Designing a minibinder against TsaC

The target was the TsaC protein from Bacillaceae.

Target sequence: MKYRHYAPNAPFYLVDGTREQIQQLVNERRNEGLKVGVMTTKENQEFYDADFVIACGERARLESVAEALYGTLRAFNQEDLDIIFGEVYPEQGVGQAIMNRLSKASGLQIIEK

Starting binder sequence: MTKKQEEELLDVILYKEAQAYFALMDFAAEQFGEDSEETAKLQKALGKLVREAFDEIKDKARKIAKEFQ

Here is the predicted structure of the unmutated complex.
């Protein structure tokens, strides 16, 4: 049985840092010639400048993030991307379930800033 | 219950509900494929039901917490 539960085809990294730190990583990868995706929420969507930015629900209502998670992870495969950075969430309640799923989708590739 | 105890109860319940939803999506992806039309349709239907269930269980948990006052 393959252990690829919703993981995008492109390498997917979770970034435990600020949106400014994520944007810095985006800039660095794009300067290397890579196509970069960002998985964020509606609140931060306008902040990012990347090759593809998709909002996975609203950070103010984590239930909406959980609801959209599957579709958002799969949506990256419709784009020509080399690497994807994702935001992290509070590990309480729904957020704990979200982080469990995202950690699996990233293959435990978590960048701590 | 205290406010802190109520929030801890909600955290436990909501975690379990979110995990159940993800398990149902795992089942759909295994049965129909990750990118299939069937999985997408099921996600839409289950997503709506799960959102409604989140709202309902929050309300019921808060009522229960008040009964322990």
């Amino acid at each position: 049985m393959k252990y690829r539960h919703y993981a995008p085809n492109a390498p997917f990294y979770l970034v435990d840092g600020t949106r400014e730190q994520i944007q810095q990583l985006v800039n660095e990868r794009r300067n290397e010639g890579l196509k970069v995706g960002v998985m964020t929420t509606k609140e931060n969507q306008e902040f990012y400048d990347a090759d593809f930015v998709i909002a996975c629900g609203e950070r103010a209502r984590l239930e909406s993030v959980a609801e959209a998670l599957y579709g958002t992870l799969r949506a990256f495969n419709q784009e020509d991307l080399d690497i994807i950075f994702g935001e992290v969430y509070p590990e309480q309640g729904v957020g704990q379930a979200i982080m469990n799923r995202l950690s699996k989708a990233s293959g435990l590739q978590i960048i701590e800033k | 219950m205290t406010k802190k105890q109520e929030e801890e109860l909600l955290d436990v319940i909501l975690y379990k509900e979110a995990q159940a939803y993800f398990a149902l999506m795992d089942f759909a992806a295994e049965q129909f494929g990750e990118d299939s039309e069937e999985t997408a349709k099921l996600q839409k239907a289950l997503g709506k039901l799960v959102r409604e269930a989140f709202d309902e269980i929050k309300d019921k948990a808060r009522k229960i917490a008040k009964e322990f006052q």

All structures and outcomes described here were predicted by computer, and none was measured in an experiment.

The first design combined E30F and D35L, and its predicted binding verdict was unfavorable against the starting binder, which remained the reference. In helix 1, E30 had only grazed target M1 and H5, whereas F30 lay against target Y3. In the loop, L35 could not keep the salt bridge from D35 to target R74, and the binder's E34 lost its bridge to that arginine too. The lost charge pairing may have outweighed the new aromatic contact.

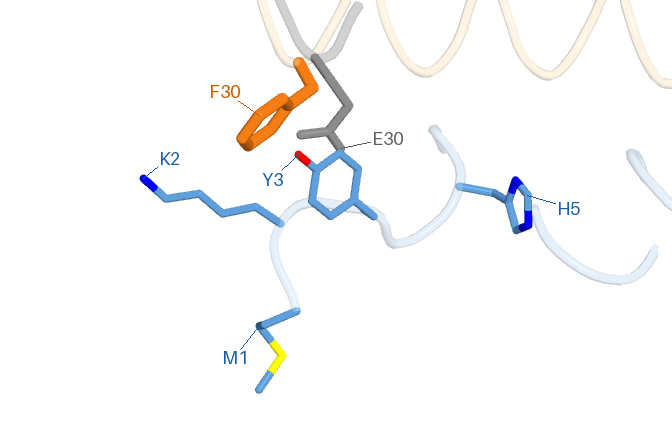
E30F near target M1, K2, Y3 and H5, with the old side chain in gray, the new one in orange and target residues in blue. The close-ups each come from a single predicted structure, whose polar contacts are dashed; the text counts only contacts that most of the models share.

D11N, F22W and D35Y together weakened the predicted interaction. In helix 1, N11 still touched target G93. F22 had occupied a pocket formed by target A66, L69, A97, I98 and R101, and W22 kept these contacts while hydrogen bonding to the A66 backbone. Y35 rested against target R74 and bonded to target N77, but gave up the salt bridge. Either that loss or the bulkier ring at 22 could have been responsible.

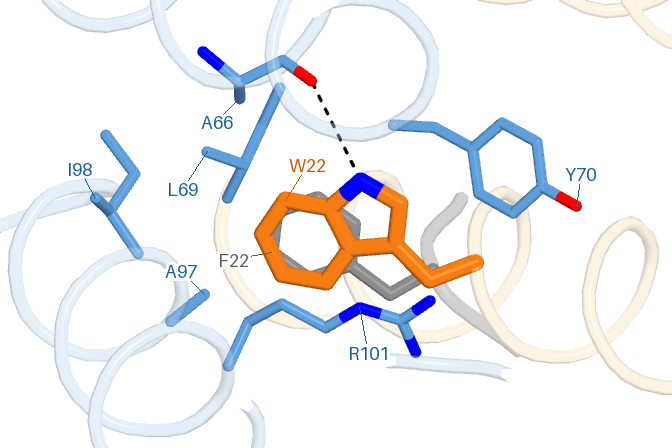
F22W among target A66, L69, Y70, A97, I98 and R101.

When F22W, M25L and G47H were made, binding was expected to be poorer. W22 again bonded to the backbone of target A66, L25 met target Y70 as methionine had, and H47 in helix 2 reached target E67, which glycine had scarcely touched. However, binder Q43 lost its hydrogen bond to the E67 backbone, and binder L14 parted from target V94. The added bulk may have disturbed the seating of both helices.

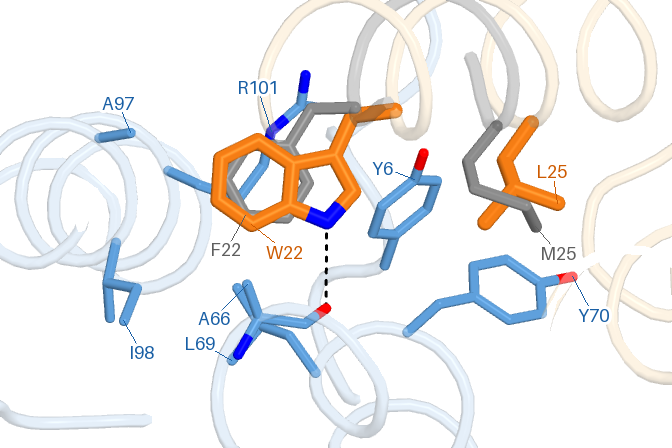
F22W and M25L with target Y6, A66, L69, Y70, A97, I98 and R101.

For the Y15N and A18V design, the computed verdict was an improved binder. In helix 1, Y15 had leaned on target G93, Q96 and A97, while the smaller N15 hydrogen bonded to Q96 and the G93 backbone. A18 had hardly reached target V94 and A97, but V18 fitted against both and against target A66. Filling this hydrophobic gap, adding the hydrogen bonds, or both apparently outweighed the loss of salt bridges from binder D55 and K58. This design became the reference, carrying both mutations forward.

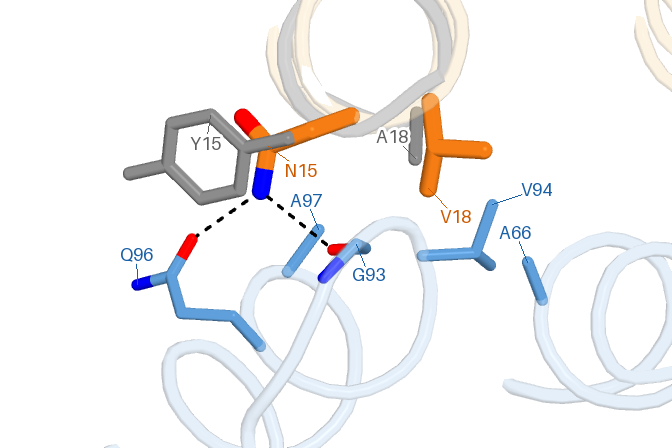
Y15N and A18V beside target A66, G93, V94, Q96 and A97.

E17R with M25F was flagged for a large predicted affinity loss. In helix 1, E17 had made no lasting target contact, while M25 had touched target Y70 and bonded through its backbone to target Y6. The variant could not be placed reliably on the target, so no new contacts were available to explain the loss or assign it to one mutation.

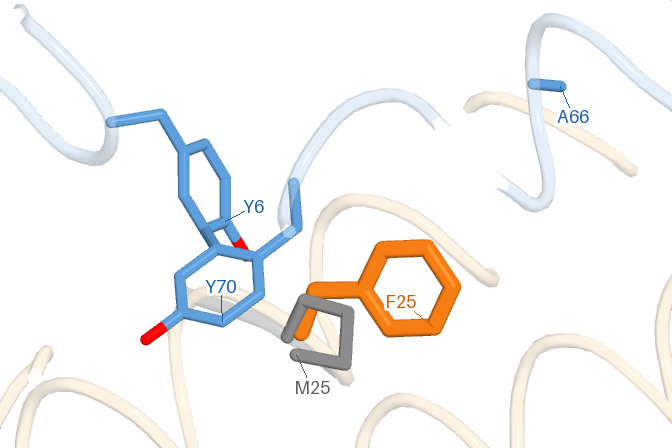
M25F with target Y6, A66 and Y70.

L14I, F22Y and E34V were expected to lower affinity sharply. I14 gained a firmer contact with target V94, but binder V18 and F54 lost theirs. Y22 bonded to the backbone of target A66 while losing target L69 and I98, which suggested that a hydroxyl suited the hydrophobic pocket poorly. In the loop, V34 gave up the salt bridges that E34 had made with target R4 and R74, another plausible cost.

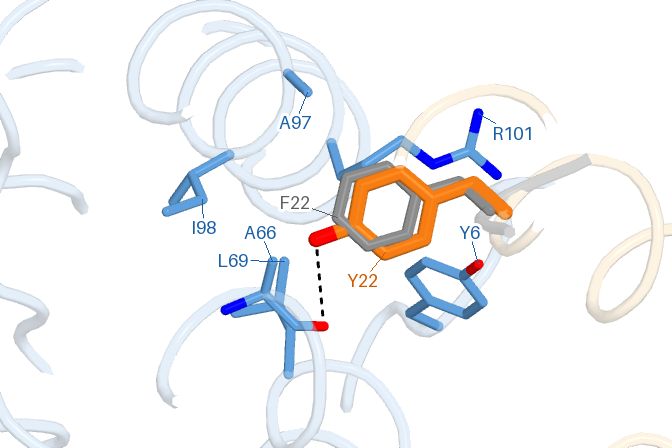
F22Y among target Y6, A66, L69, A97, I98 and R101.

Looking at E6K and E17R, the predicted verdict was unfavorable. Neither of these helix 1 positions held a steady contact with the target before or after mutation, so the contacts did not explain the result. Both mutations reversed a negative charge, and a longer-range electrostatic effect was one possibility.

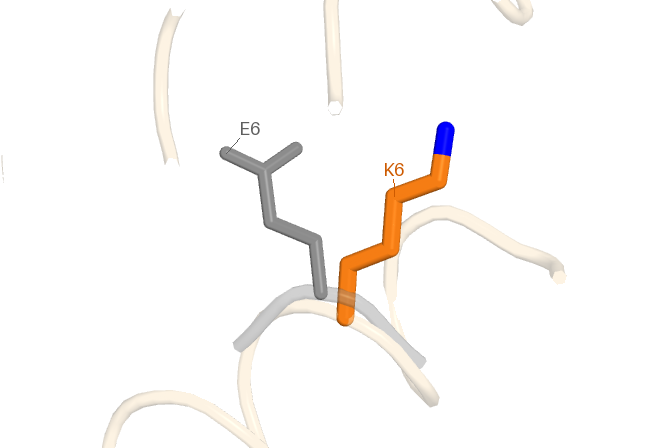
E6K, with no target residue near enough to be drawn.

F22V, D26L and D35E greatly weakened the modelled interaction, leaving no dependable bound arrangement. Valine offered much less side chain to fill the pocket around F22. Leucine could not reproduce the salt bridge from D26, in helix 1, to target R101, or its side-chain hydrogen bond to target Y6. E35 retained the charge that had paired with target R74, making the other two mutations the likelier causes.

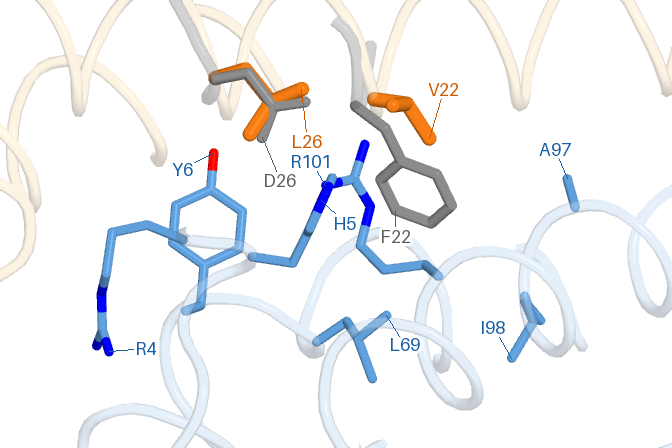
F22V and D26L laid onto the reference pose, with target R4, H5, Y6, L69, A97, I98 and R101.

With D11I and F22D, binding was predicted to be far poorer. D11 had touched only target G93, whereas F22 had sat among several hydrophobic target side chains. No trustworthy complex emerged, but the cost of burying a carboxylate in place of the phenyl ring was a reasonable explanation.

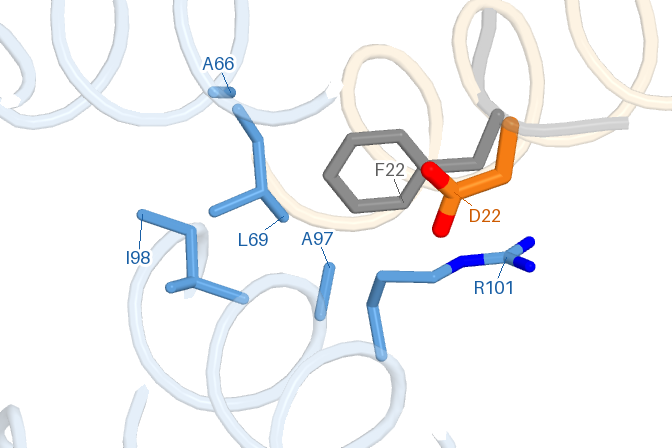
F22D laid onto the reference pose, with target A66, L69, A97, I98 and R101.

The computed verdict on F22Q with E34M was a severely impaired binder. Q22 made contacts and hydrogen bonds with target Y70 and A97, but no longer engaged target A66, L69, I98 or R101. M34 spread over target Y6, A7, L73 and R74 without the former salt bridges, and binder N15 lost its hydrogen bonds. The new contacts seemed a poor exchange for a filled pocket and paired charges.

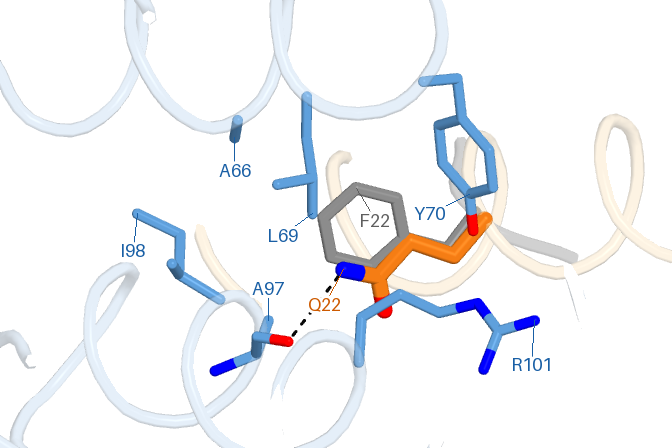
F22Q among target A66, L69, Y70, A97, I98 and R101.

F22W with G47F drew a flag for a large loss of predicted affinity. W22 kept the pocket contacts and again bonded to the backbone of target A66. F47 pressed against target E67, which lost its salt bridge to binder R51, and binder N15 lost its bond to target Q96. As with the earlier design containing W22 and H47, crowding was a possible cause.

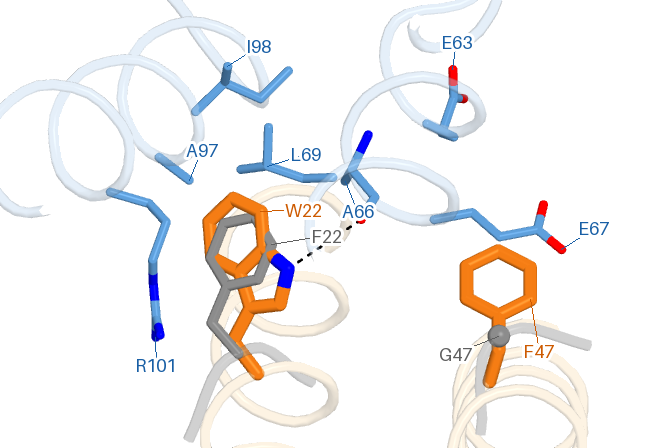
F22W and G47F with target E63, A66, E67, L69, A97, I98 and R101.

N15S, Y21Q and E34D were expected to lower affinity. S15 still touched target G93 but lacked the hydrogen bonds of asparagine. In helix 1, Y21 had lain against target E67 and bonded to its backbone, whereas Q21 found no lasting partner. D34 kept a salt bridge to target R74 and met target H5 and Y6, but lost target R4, while binder D26 lost its bonds to Y6. Any of these losses could have contributed.

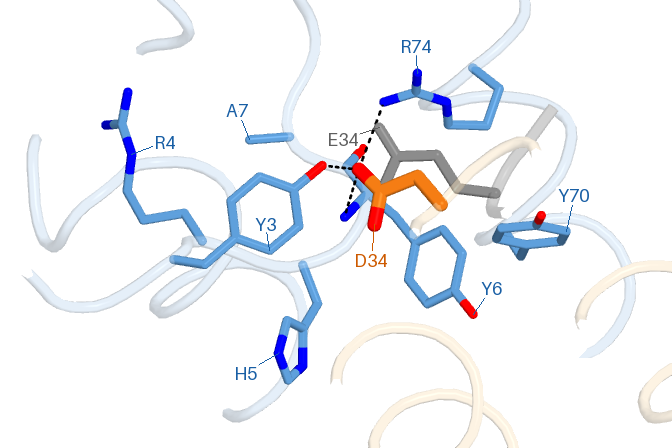
E34D near target Y3, R4, H5, Y6, A7, Y70 and R74.

For F22A and Q43L, the predicted binding verdict was strongly unfavorable, and the binder's position on the target was uncertain. Alanine removed the ring that had filled the pocket. In helix 2, Q43 had rested on target Y70 and bonded to the backbone of target E67, a bond that a leucine side chain could not make. An emptied pocket was the likelier cause, although the mutations were not tested separately.

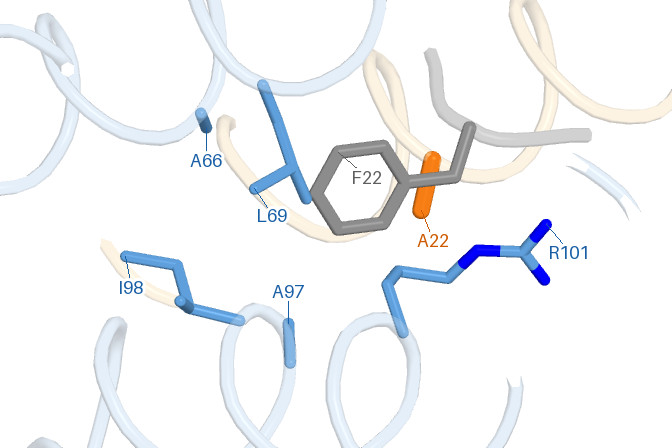
F22A with target A66, L69, A97, I98 and R101.

D26A, E34F and T39W substantially weakened the computed interaction. A26 stayed against target Y6, F34 covered target H5, Y6, L73 and R74, and W39 in helix 2 added R74 to the contact that threonine had made with target Y70. Yet the salt bridges from binder positions 26, 34 and 35 all disappeared. Extra hydrophobic contact apparently could not replace acidic partners for the target's arginines.

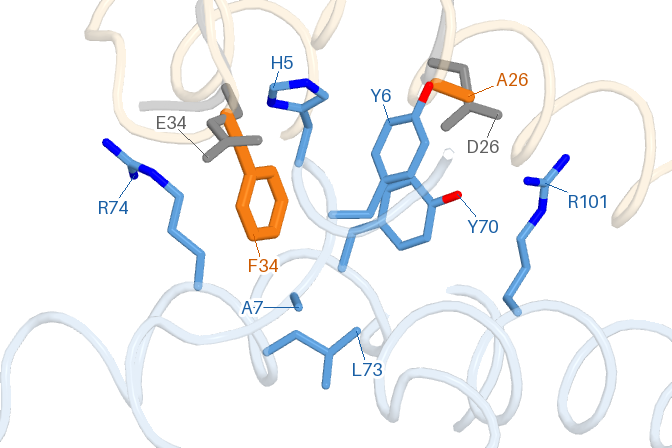
E34F and D26A with target H5, Y6, A7, Y70, L73, R74 and R101.

When M25F, A29D and K60R were made, binding was predicted to be better. F25 lost the backbone bond to target Y6 but lay against target E67 as well as Y70, offering a broader, flatter surface than methionine. Further along helix 1, D29 settled against target Y6, which alanine had only brushed. Position 60 in helix 2 had no steady target contact with either side chain. The whole binder shifted, taking its D11 and N15 away from target G93 and bringing its L14 and E17 against target E63. Because M25F had fared very badly alongside E17R, the gain could not be credited to phenylalanine alone. This design became the reference with all three mutations.

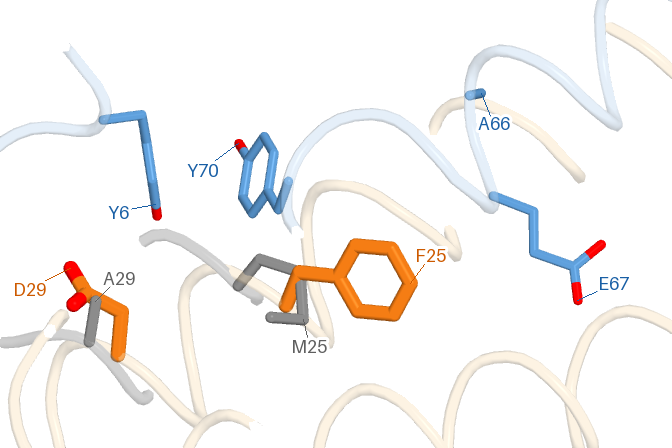
M25F and A29D beside target Y6, A66, E67 and Y70.

For E17D, F22L and D35N, the modelled verdict was a greatly impaired binder with no reliable placement. In the reference, E17 had sat against the like-charged target E63, and D35 no longer had a steady partner. F22, however, had contacted the whole pocket and target Y70. This pointed to F22L as the likeliest cause, since leucine, though hydrophobic, lacks the size and flat shape of the ring.

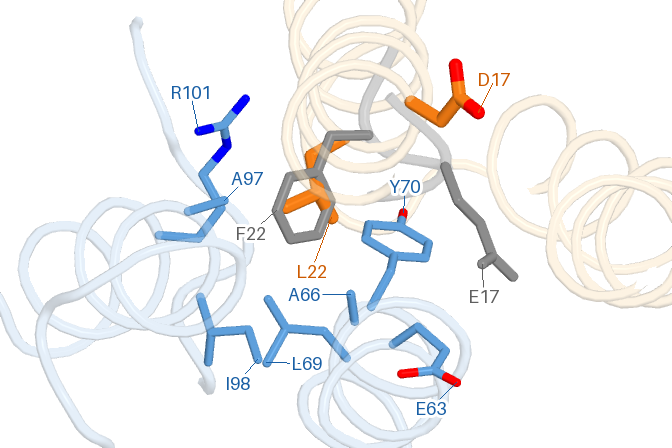
F22L and E17D with target E63, A66, L69, Y70, A97, I98 and R101.

The best design overall therefore carried Y15N, A18V, M25F, A29D and K60R. It was predicted to bind far better than the starting binder, and its interface was modelled with confidence.

Final binder sequence: MTKKQEEELLDVILNKEVQAYFALFDFADEQFGEDSEETAKLQKALGKLVREAFDEIKDRARKIAKEFQ

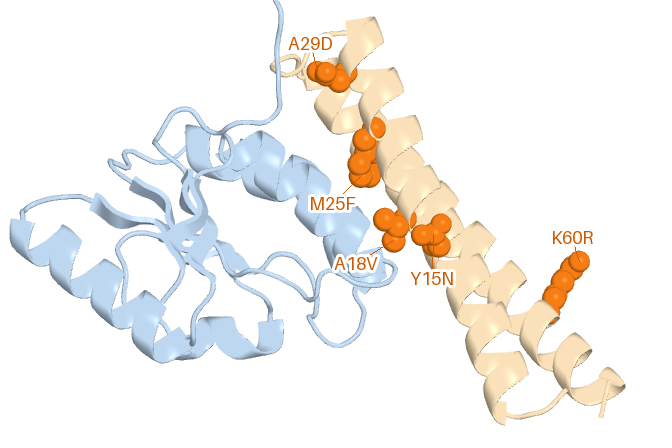
The whole final complex, with the target in pale blue, the binder in pale orange and side chains that differ from the start as orange spheres.

The predictions favored a binder whose first helix presented phenylalanine at 22 to the pocket of target A66, L69, Y70, A97, I98 and R101. Around it, the best design placed a small branched hydrophobic residue at 18 against target E63, A66 and V94, and aromatic rings at 21 and 25 along target A66, E67 and Y70. Polar contacts bordered this core. Binder D26 paired with target R101, binder D26, D29 and E34 gathered around target Y6, and binder Q43 bonded to target R74. From helix 2, the basic R51 and K58 paired with target E67 and E63, respectively.

The predictions disfavored every design that replaced binder F22, whether with a larger, smaller, polar or charged side chain. They also went against designs that removed the acids at binder positions 26, 34 or 35, gave up the ring at 21, added bulk at 47 or placed arginine at 17. Since mutations always came in groups, these preferences were inferred from combinations, and the best supported was to keep phenylalanine in the pocket with acidic residues nearby.